This note concerns binding to an IS110 family transposase from Flavobacteriaceae; the sequence shown may be only one domain of it. The binder is an 80-residue helical miniprotein. The site poses a mixed chemical problem: greasy side chains on the target's strands lie among acidic and basic ones, so a binder must bury nonpolar surface while pairing charges around it. Every structure and every binding outcome below is computed, and none has been measured.

Target: MNKDKEIYGIDISKSVFDVYSESAGHLQMANDQKGFKLLLKSLPERALVVMEATGYYHYRLAQYLYKKGVEVSVVNP

Starting design, the first parent: DSEDEEEQFLFQALLLMKLASRLENAADEAERRRIRERLAKRLQRFEAAMSETEIEDPSISRSIRRMARRVRRFLRRQAQ

In the modelled starting complex, helix 1 of the binder lies over target residues such as Y20, L48, V50 and V75. Helix 3 runs past D4, K5, I7 and E22. Each design below is compared with the parent, the best design so far.

### Design 1: positions 17 and 62

The replacements are M to N at position 17, in helix 1, and R to E at position 62, in helix 3. In the parent, M17 packs against target Y20, and R62 forms a salt bridge with target D4. When introduced together into this binder, they impair predicted binding to the target, and the parent is kept. N17 makes only glancing contact with I7, G9 and Y20, while E62 still lies against D4 without the salt bridge. A likely reason is that E62 places a negative charge beside another, though the loss of M17 may contribute.

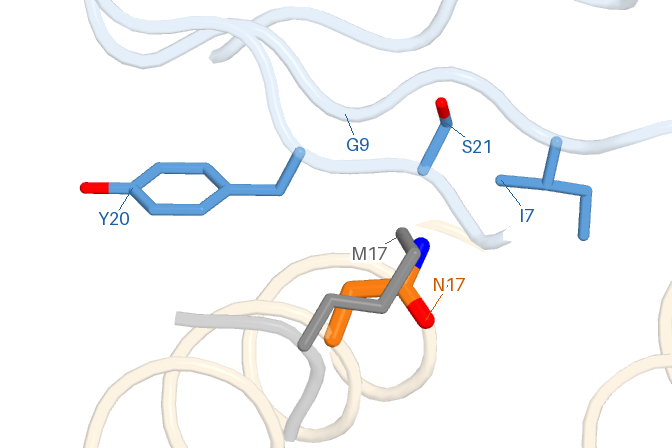
M17N, with the old side chain gray, the new one orange and target residues I7, G9, Y20 and S21 blue. Throughout, dashed lines are the polar contacts of just the one model drawn; only those that persist from model to model count as bonds in the text.

### Design 2: position 60

The replacement is I to V at position 60, in helix 3, where I60 packs on target L48. It was evaluated for its effect on binding to the target, and the predicted call is favorable, so V60 enters the parent. The smaller V60 touches K5 and L48 only lightly. Contacts alone do not explain the gain.

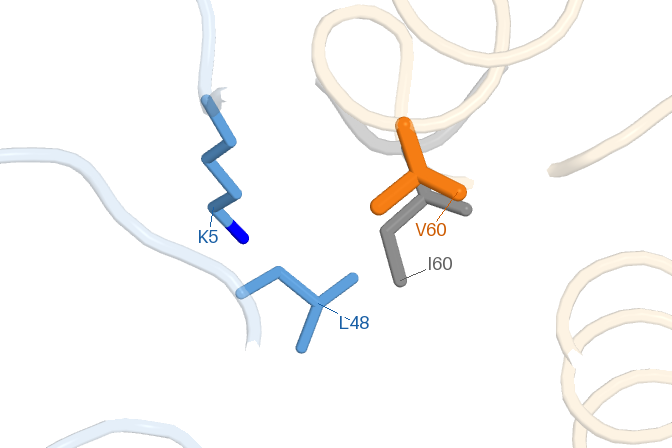
I60V, shown with target residues K5 and L48.

### Design 3: position 15

The replacement is L to Q at position 15, in helix 1. L15 has no steady contact with the target. This binder is predicted to bind as strongly as the parent, which stays unchanged. Q15 just reaches target E52. The neutral result probably reflects how little this position takes part in the interface.

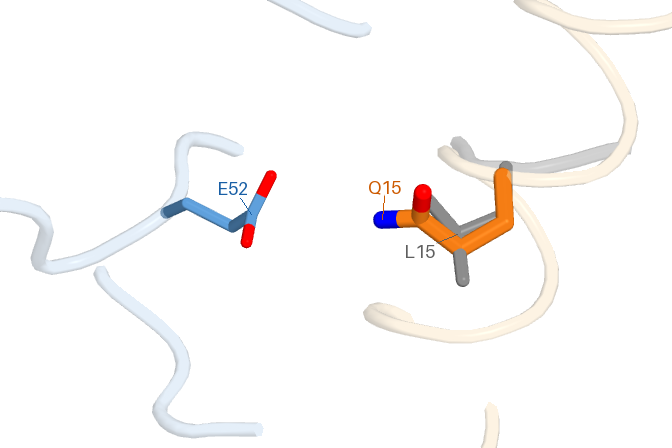
L15Q, shown with target residue E52.

### Design 4: positions 17, 21 and 70

The replacements are M to F at position 17, S to A at position 21 and R to K at position 70. M17 and S21, both in helix 1, pack on target Y20, and S21 also hydrogen-bonds to H26. R70, in helix 3, packs on E22 and forms a salt bridge with it. With all three, the binder ends up binding worse by prediction, and the parent stands. F17 covers Y20 and S21, A21 keeps Y20 but loses the hydrogen bond, and K70 touches E22 without a salt bridge. Lost polar pairing may be the cause, but the three effects cannot be separated.

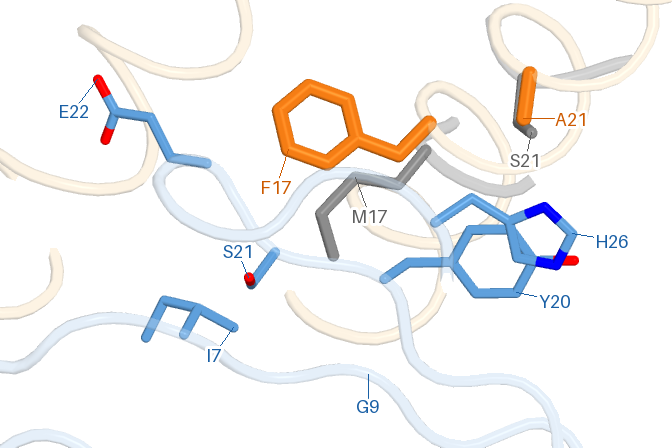
M17F and S21A, shown with target residues I7, G9, Y20, S21, E22 and H26.

### Design 5: positions 17, 66 and 70

The replacements are M to V at position 17, R to N at position 66 and R to S at position 70. M17 packs on target Y20; R66, in helix 3, forms salt bridges with D4 and E22; R70 pairs with E22. Introduced together, they greatly impair predicted binding, and the parent is retained. The model no longer places the binder reliably, so no new contacts can be read. Losing two positive charges opposite acidic residues is a plausible cause.

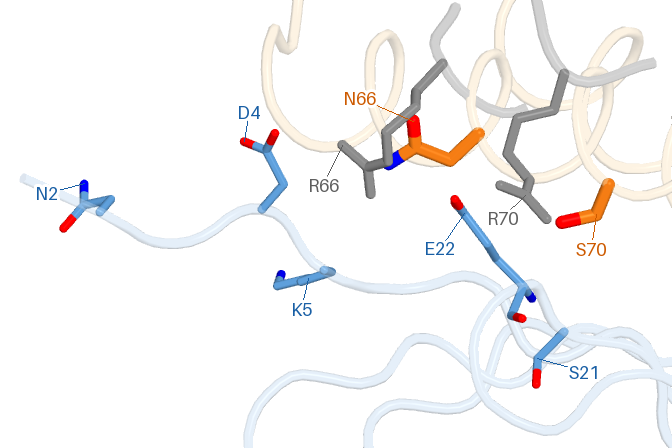
R66N and R70S, shown with target residues N2, D4, K5, S21 and E22.

### Design 6: positions 11 and 63

The replacements are F to K at position 11, in helix 1, and S to F at position 63, in helix 3. F11 packs on target E52, V75 and P77. S63 packs on I7, and its side chain hydrogen-bonds to the backbone of K5. The pair was evaluated for its effect on binding, and the predicted call is strongly unfavorable; the parent does not change. K11 keeps V75 and gains a hydrogen bond to the backbone of N76, while F63 lies on I7 and G9. The whole binder shifts, perhaps because the bulkier F63 does not fit the former arrangement.

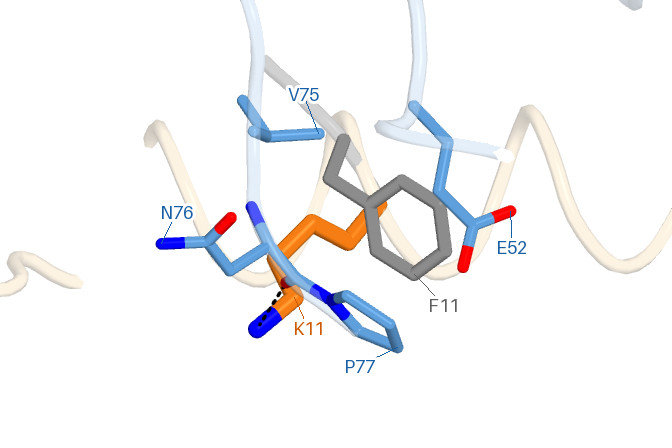
F11K, shown with target residues E52, V75, N76 and P77.

### Design 7: position 18

The replacement is K to P at position 18, in helix 1. K18 packs on target D11 and Y20 and forms a salt bridge with D11. This binder is predicted to bind far more weakly than the parent, which is kept. P18 touches only Y20, and S63 loses its packing on I7. Proline is poorly suited to the middle of a helix and carries no charge to pair with D11, which probably explains the size of the drop.

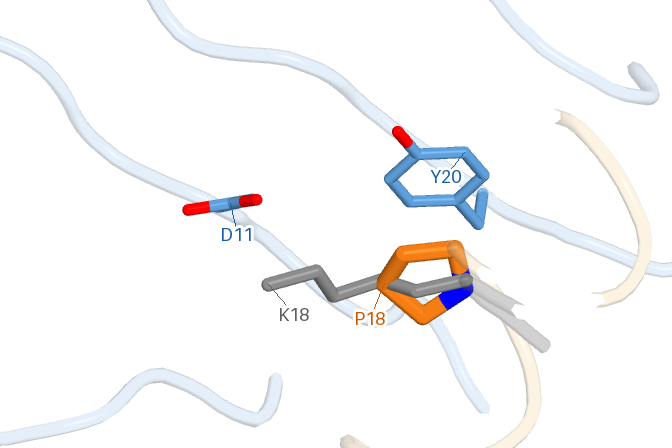
K18P, shown with target residues D11 and Y20.

### Design 8: positions 11 and 71

The replacements are F to Y at position 11 and V to I at position 71, in helix 3. F11 packs on target E52, V75 and P77; V71 has no steady target contact. With both, the binder ends up binding better by prediction, and Y11 and I71 join the parent. Y11 holds the same three residues, and I71 still touches nothing steadily. Tyrosine keeps the aromatic ring and adds a polar group, which may suit this mixed patch, but the contacts do not show which replacement helps.

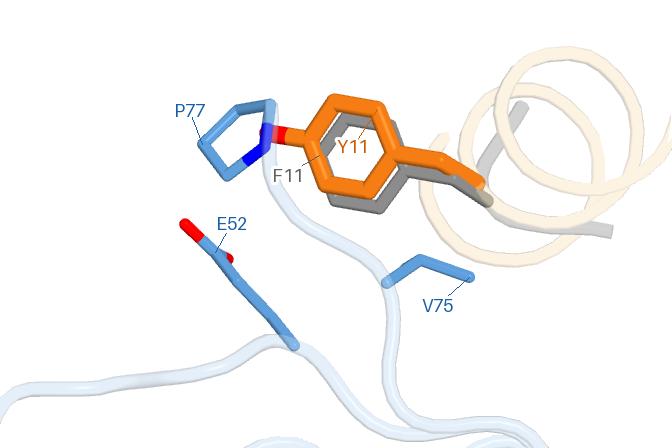
F11Y, shown with target residues E52, V75 and P77.

### Design 9: positions 17, 59 and 62

The replacements are M to F at position 17, S to Y at position 59 and R to A at position 62. M17 packs on target I7 and Y20, the side chain of S59, in helix 3, hydrogen-bonds to the backbone of K5, and R62 forms a salt bridge with D4. When introduced together, they greatly impair predicted binding, leaving the parent as it was. F17 spreads over I7, Y20, S21 and E22, but Y59 only packs on K3 and A62 reaches nothing steadily. The lost polar contacts in helix 3 may outweigh the added aromatic surface.

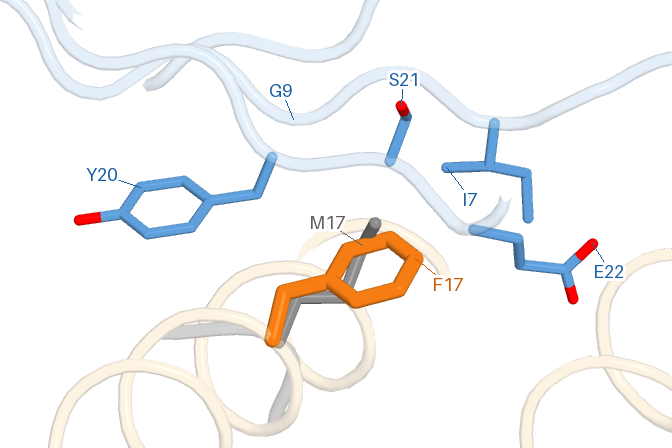
M17F, shown with target residues I7, G9, Y20, S21 and E22.

### Design 10: position 70

The replacement is R to N at position 70, where R70 packs on target E22. It was evaluated for its effect on binding, and the predicted call is unfavorable. The parent remains. N70 hydrogen-bonds to E22, while V60 loses its packing on L48 and L10 gains I7. The likely reason is that N70 is shorter and uncharged, a weaker partner for an acidic residue.

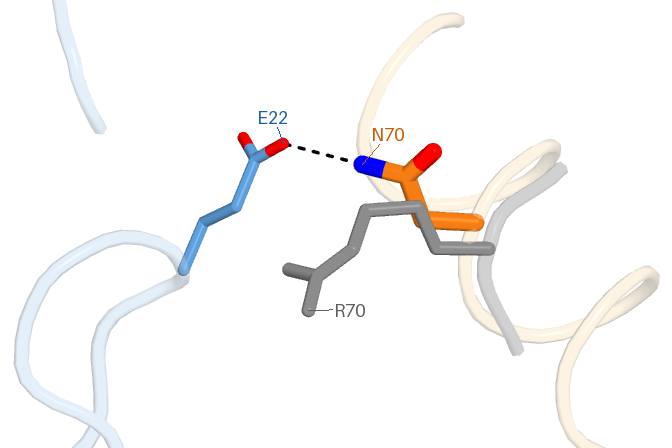
R70N, shown with target residue E22.

### Design 11: positions 7 and 63

The replacements are E to N at position 7, in helix 1, and S to T at position 63. E7 packs on target V75; S63 packs on I7 and hydrogen-bonds to the backbone of K5. This binder is predicted to bind more weakly than the parent, which is unchanged. N7 adds a hydrogen bond to S73, and T63 keeps its old contacts while also touching K5 and E6. V60, however, loses L48. The gains at both positions leave the drop unexplained.

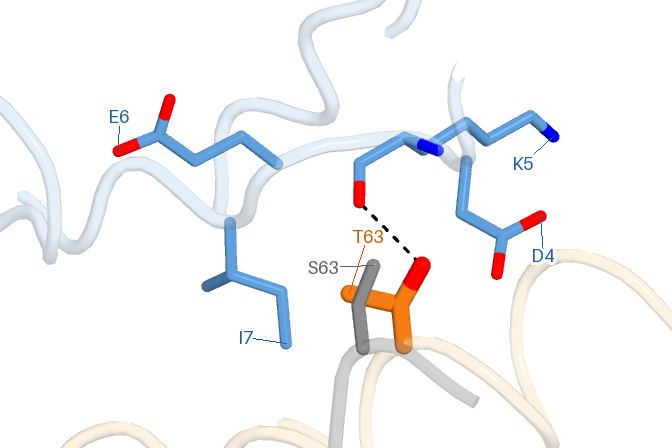
S63T beside E7N, shown with target residues D4, K5, E6 and I7.

### Design 12: positions 57 and 70

The replacements are D to E at position 57, in a loop, and R to K at position 70. D57 forms a salt bridge with target K5 but sits near the like-charged E71; R70 packs on E22. With both, the binder ends up binding worse by prediction, and the parent holds. E57 pairs with K5 and R46, still near E71, and K70 forms a salt bridge with E22. S63 loses I7. Since charge pairing is preserved or extended, the contacts offer no clear reason.

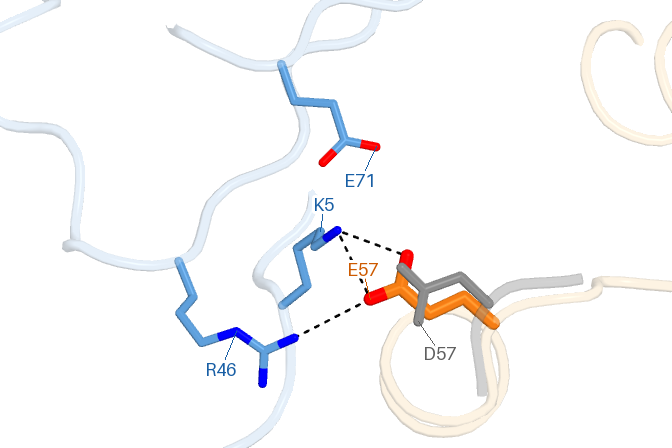
D57E, shown with target residues K5, R46 and E71.

### Design 13: position 63

The replacement is S to T at position 63, this time alone. S63 packs on target I7 and hydrogen-bonds to the backbone of K5. When introduced into this binder, it impairs predicted binding, and the parent stays. T63 keeps both contacts, but V60 no longer packs on L48. The extra methyl group may be slightly too large for a close-fitting spot.

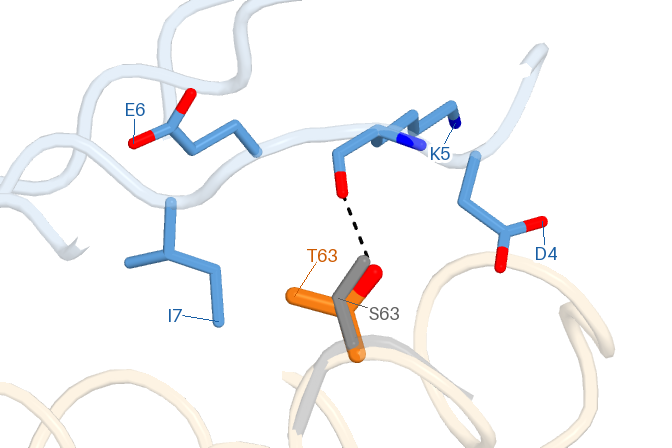
S63T alone, shown with target residues D4, K5, E6 and I7.

### Design 14: positions 7 and 59

The replacements are E to K at position 7 and S to N at position 59. E7 packs on target V75, and the side chain of S59 hydrogen-bonds to the backbone of K5. The pair was evaluated for its effect on binding, and the predicted call is unfavorable, so the parent is kept. K7 holds V75 and gains a hydrogen bond to the backbone of V74, whereas N59 only brushes K3 and R46. Losing the hydrogen bond at S59 is a plausible cause, though not an isolated one.

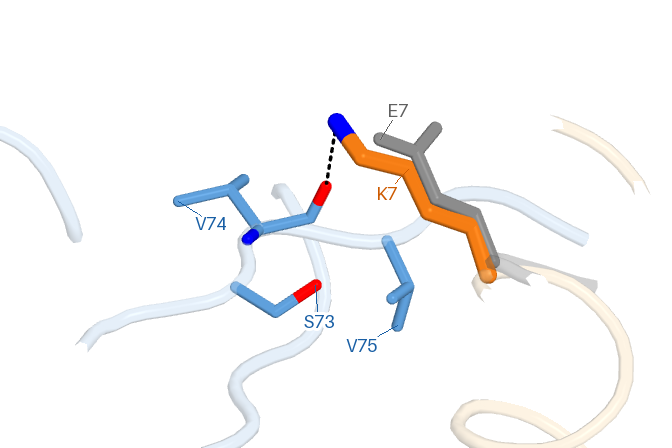
E7K, shown with target residues S73, V74 and V75.

### Design 15: position 18

The replacement is K to M at position 18, where K18 packs on target D11 and Y20 and forms a salt bridge with D11. This binder is predicted to bind more weakly than the parent, which does not change. M18 still packs on both residues, but the salt bridge is gone, and L10 loses L48. Methionine offers similar length without charge, so the missing charge is the likely reason.

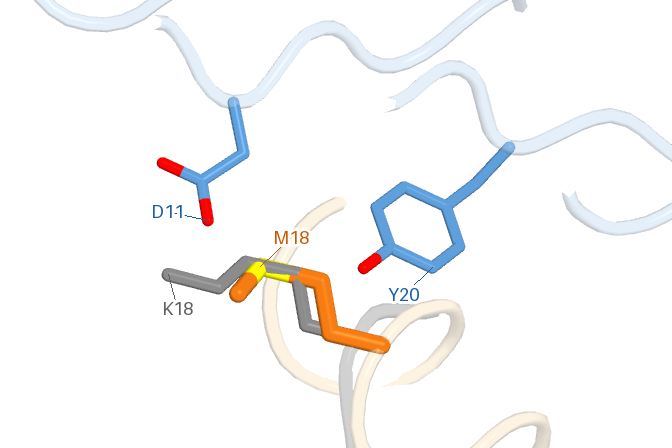
K18M, shown with target residues D11 and Y20.

### Design 16: positions 25 and 66

The replacements are N to Y at position 25, in helix 1, and R to A at position 66. N25 barely meets target H26; R66 forms salt bridges with D4 and E22. With both, the binder ends up binding far worse by prediction, and the parent stands. Y25 packs on H26 and hydrogen-bonds to it, but A66 merely touches D4, and D57 and S59 lose their polar contacts with K5. The loss of positive charge at position 66 probably matters more than the gain at H26.

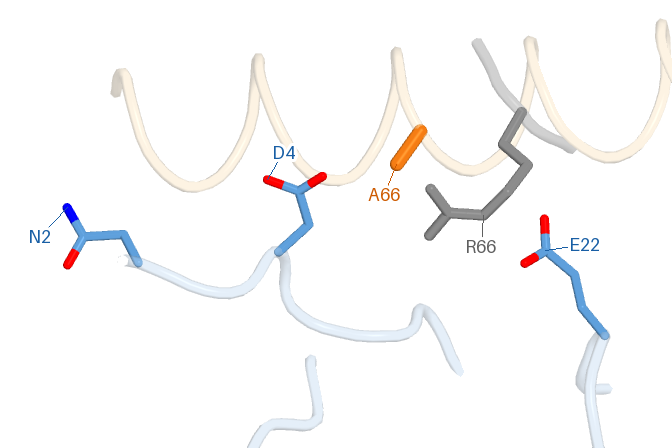
R66A, shown with target residues N2, D4 and E22.

### Design 17: position 21

The replacement is S to T at position 21, where S21 packs on target Y20. When introduced into this binder, it has no effect on predicted binding, and the parent is retained. T21 packs on Y20 and H26, and V60 gains K5, while S63 loses I7. These small gains and losses may cancel.

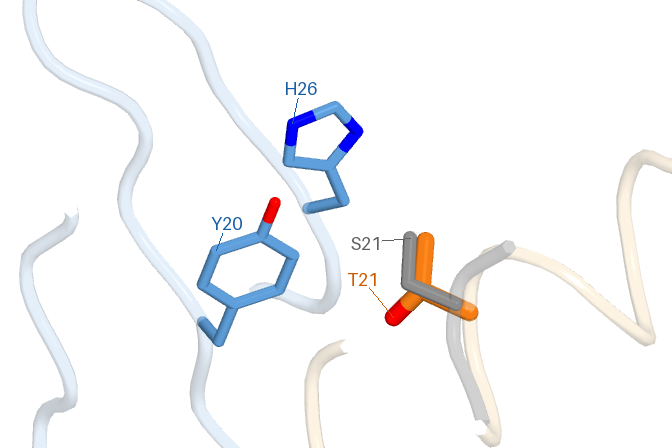
S21T, shown with target residues Y20 and H26.

### Design 18: positions 7, 15 and 49

The replacements are E to N at position 7, L to Q at position 15 and A to G at position 49, in helix 2. E7 packs on target V75; L15 and A49 have no steady target contact. The set was evaluated for its effect on binding, and the predicted call is favorable, so N7, Q15 and G49 enter the parent. N7 keeps V75 and hydrogen-bonds to the backbone of N76, Q15 grazes E52, and G49 touches nothing steadily. Nearby, Q8 gains a hydrogen bond to the backbone of P77. Added polar contact at this edge may help, but the credit cannot be divided.

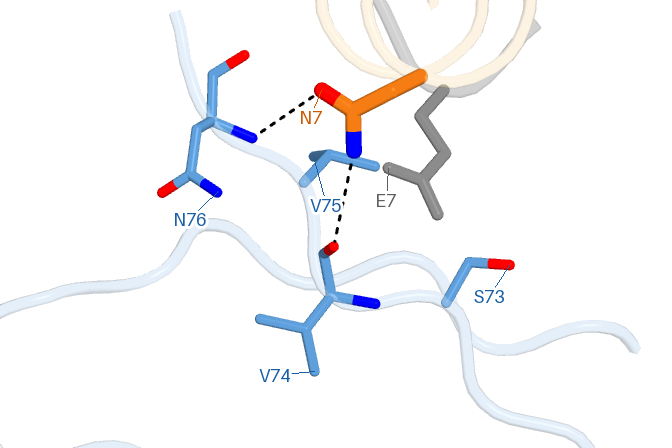
E7N, shown with target residues S73, V74, V75 and N76.

### Design 19: position 66

The replacement is R to P at position 66, where R66 forms a salt bridge with target D4. This binder is predicted to bind far more weakly than the parent, which is kept. P66 has no steady contact, and S59 loses both its packing on D4 and its hydrogen bond to the backbone of K5. The likely reason is the loss of charge, made worse by a proline within a helix.

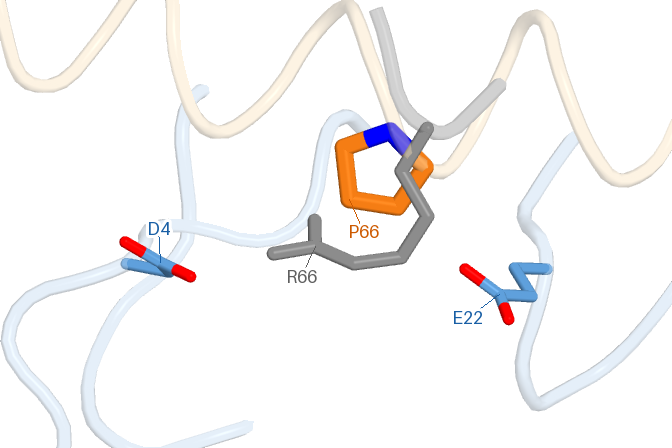
R66P, shown with target residues D4 and E22.

### The best design and what the site favors

The best design is the parent left standing after these comparisons. It carries E7N, F11Y, L15Q, A49G, I60V and V71I, and is predicted to bind far better than the starting design.

Final design: DSEDEENQFLYQALQLMKLASRLENAADEAERRRIRERLAKRLQRFEAGMSETEIEDPSVSRSIRRMARRIRRFLRRQAQ

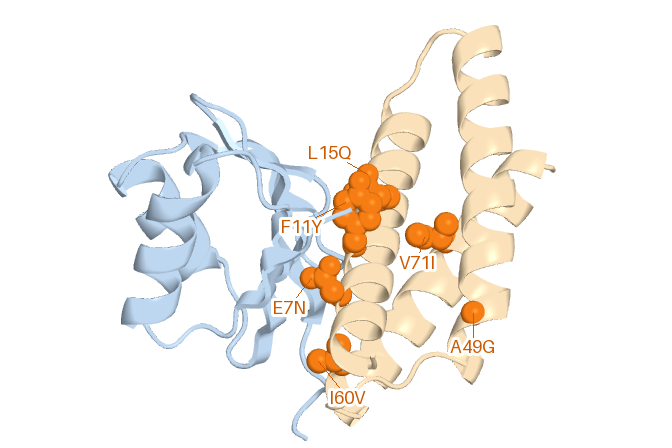
The whole final complex, with the target pale blue, the binder pale orange and the side chains that differ from the start shown as orange spheres.

The predictions favor a binder that pairs positive charge with the target's acidic residues. K18 should stay lysine opposite D11: methionine weakens predicted binding, and proline does so severely. R66 should stay arginine facing D4; proline alone is far worse there, and asparagine and alanine are far worse in company. R70 suits E22 better than asparagine does, while lysine appears only in weaker combinations. R62 probably belongs opposite D4, though its replacements never stand alone.

Small polar side chains suit the stretch near K5 and I7. S63 is preferred to threonine, and phenylalanine there accompanies a shifted pose. S59 is probably best left as serine, on combined evidence only. At position 21, serine and threonine serve equally well.

The nonpolar contacts want fit more than bulk. Valine at position 60 is favored over isoleucine. At position 11, an aromatic residue covers E52, V75 and P77; tyrosine appears in an improved pair, lysine in a much weaker one. M17 is best kept against Y20, since asparagine, phenylalanine and valine all occur in weaker designs, though never alone. Asparagine at position 7 can reach the V75 and N76 edge, but its own contribution is unresolved.

What to avoid, then, is removing positive charge opposite D4, D11 or E22, placing proline within the contacting helices, and adding bulk at position 63. A new contact is not enough by itself: several designs gain one and are still predicted to bind more weakly.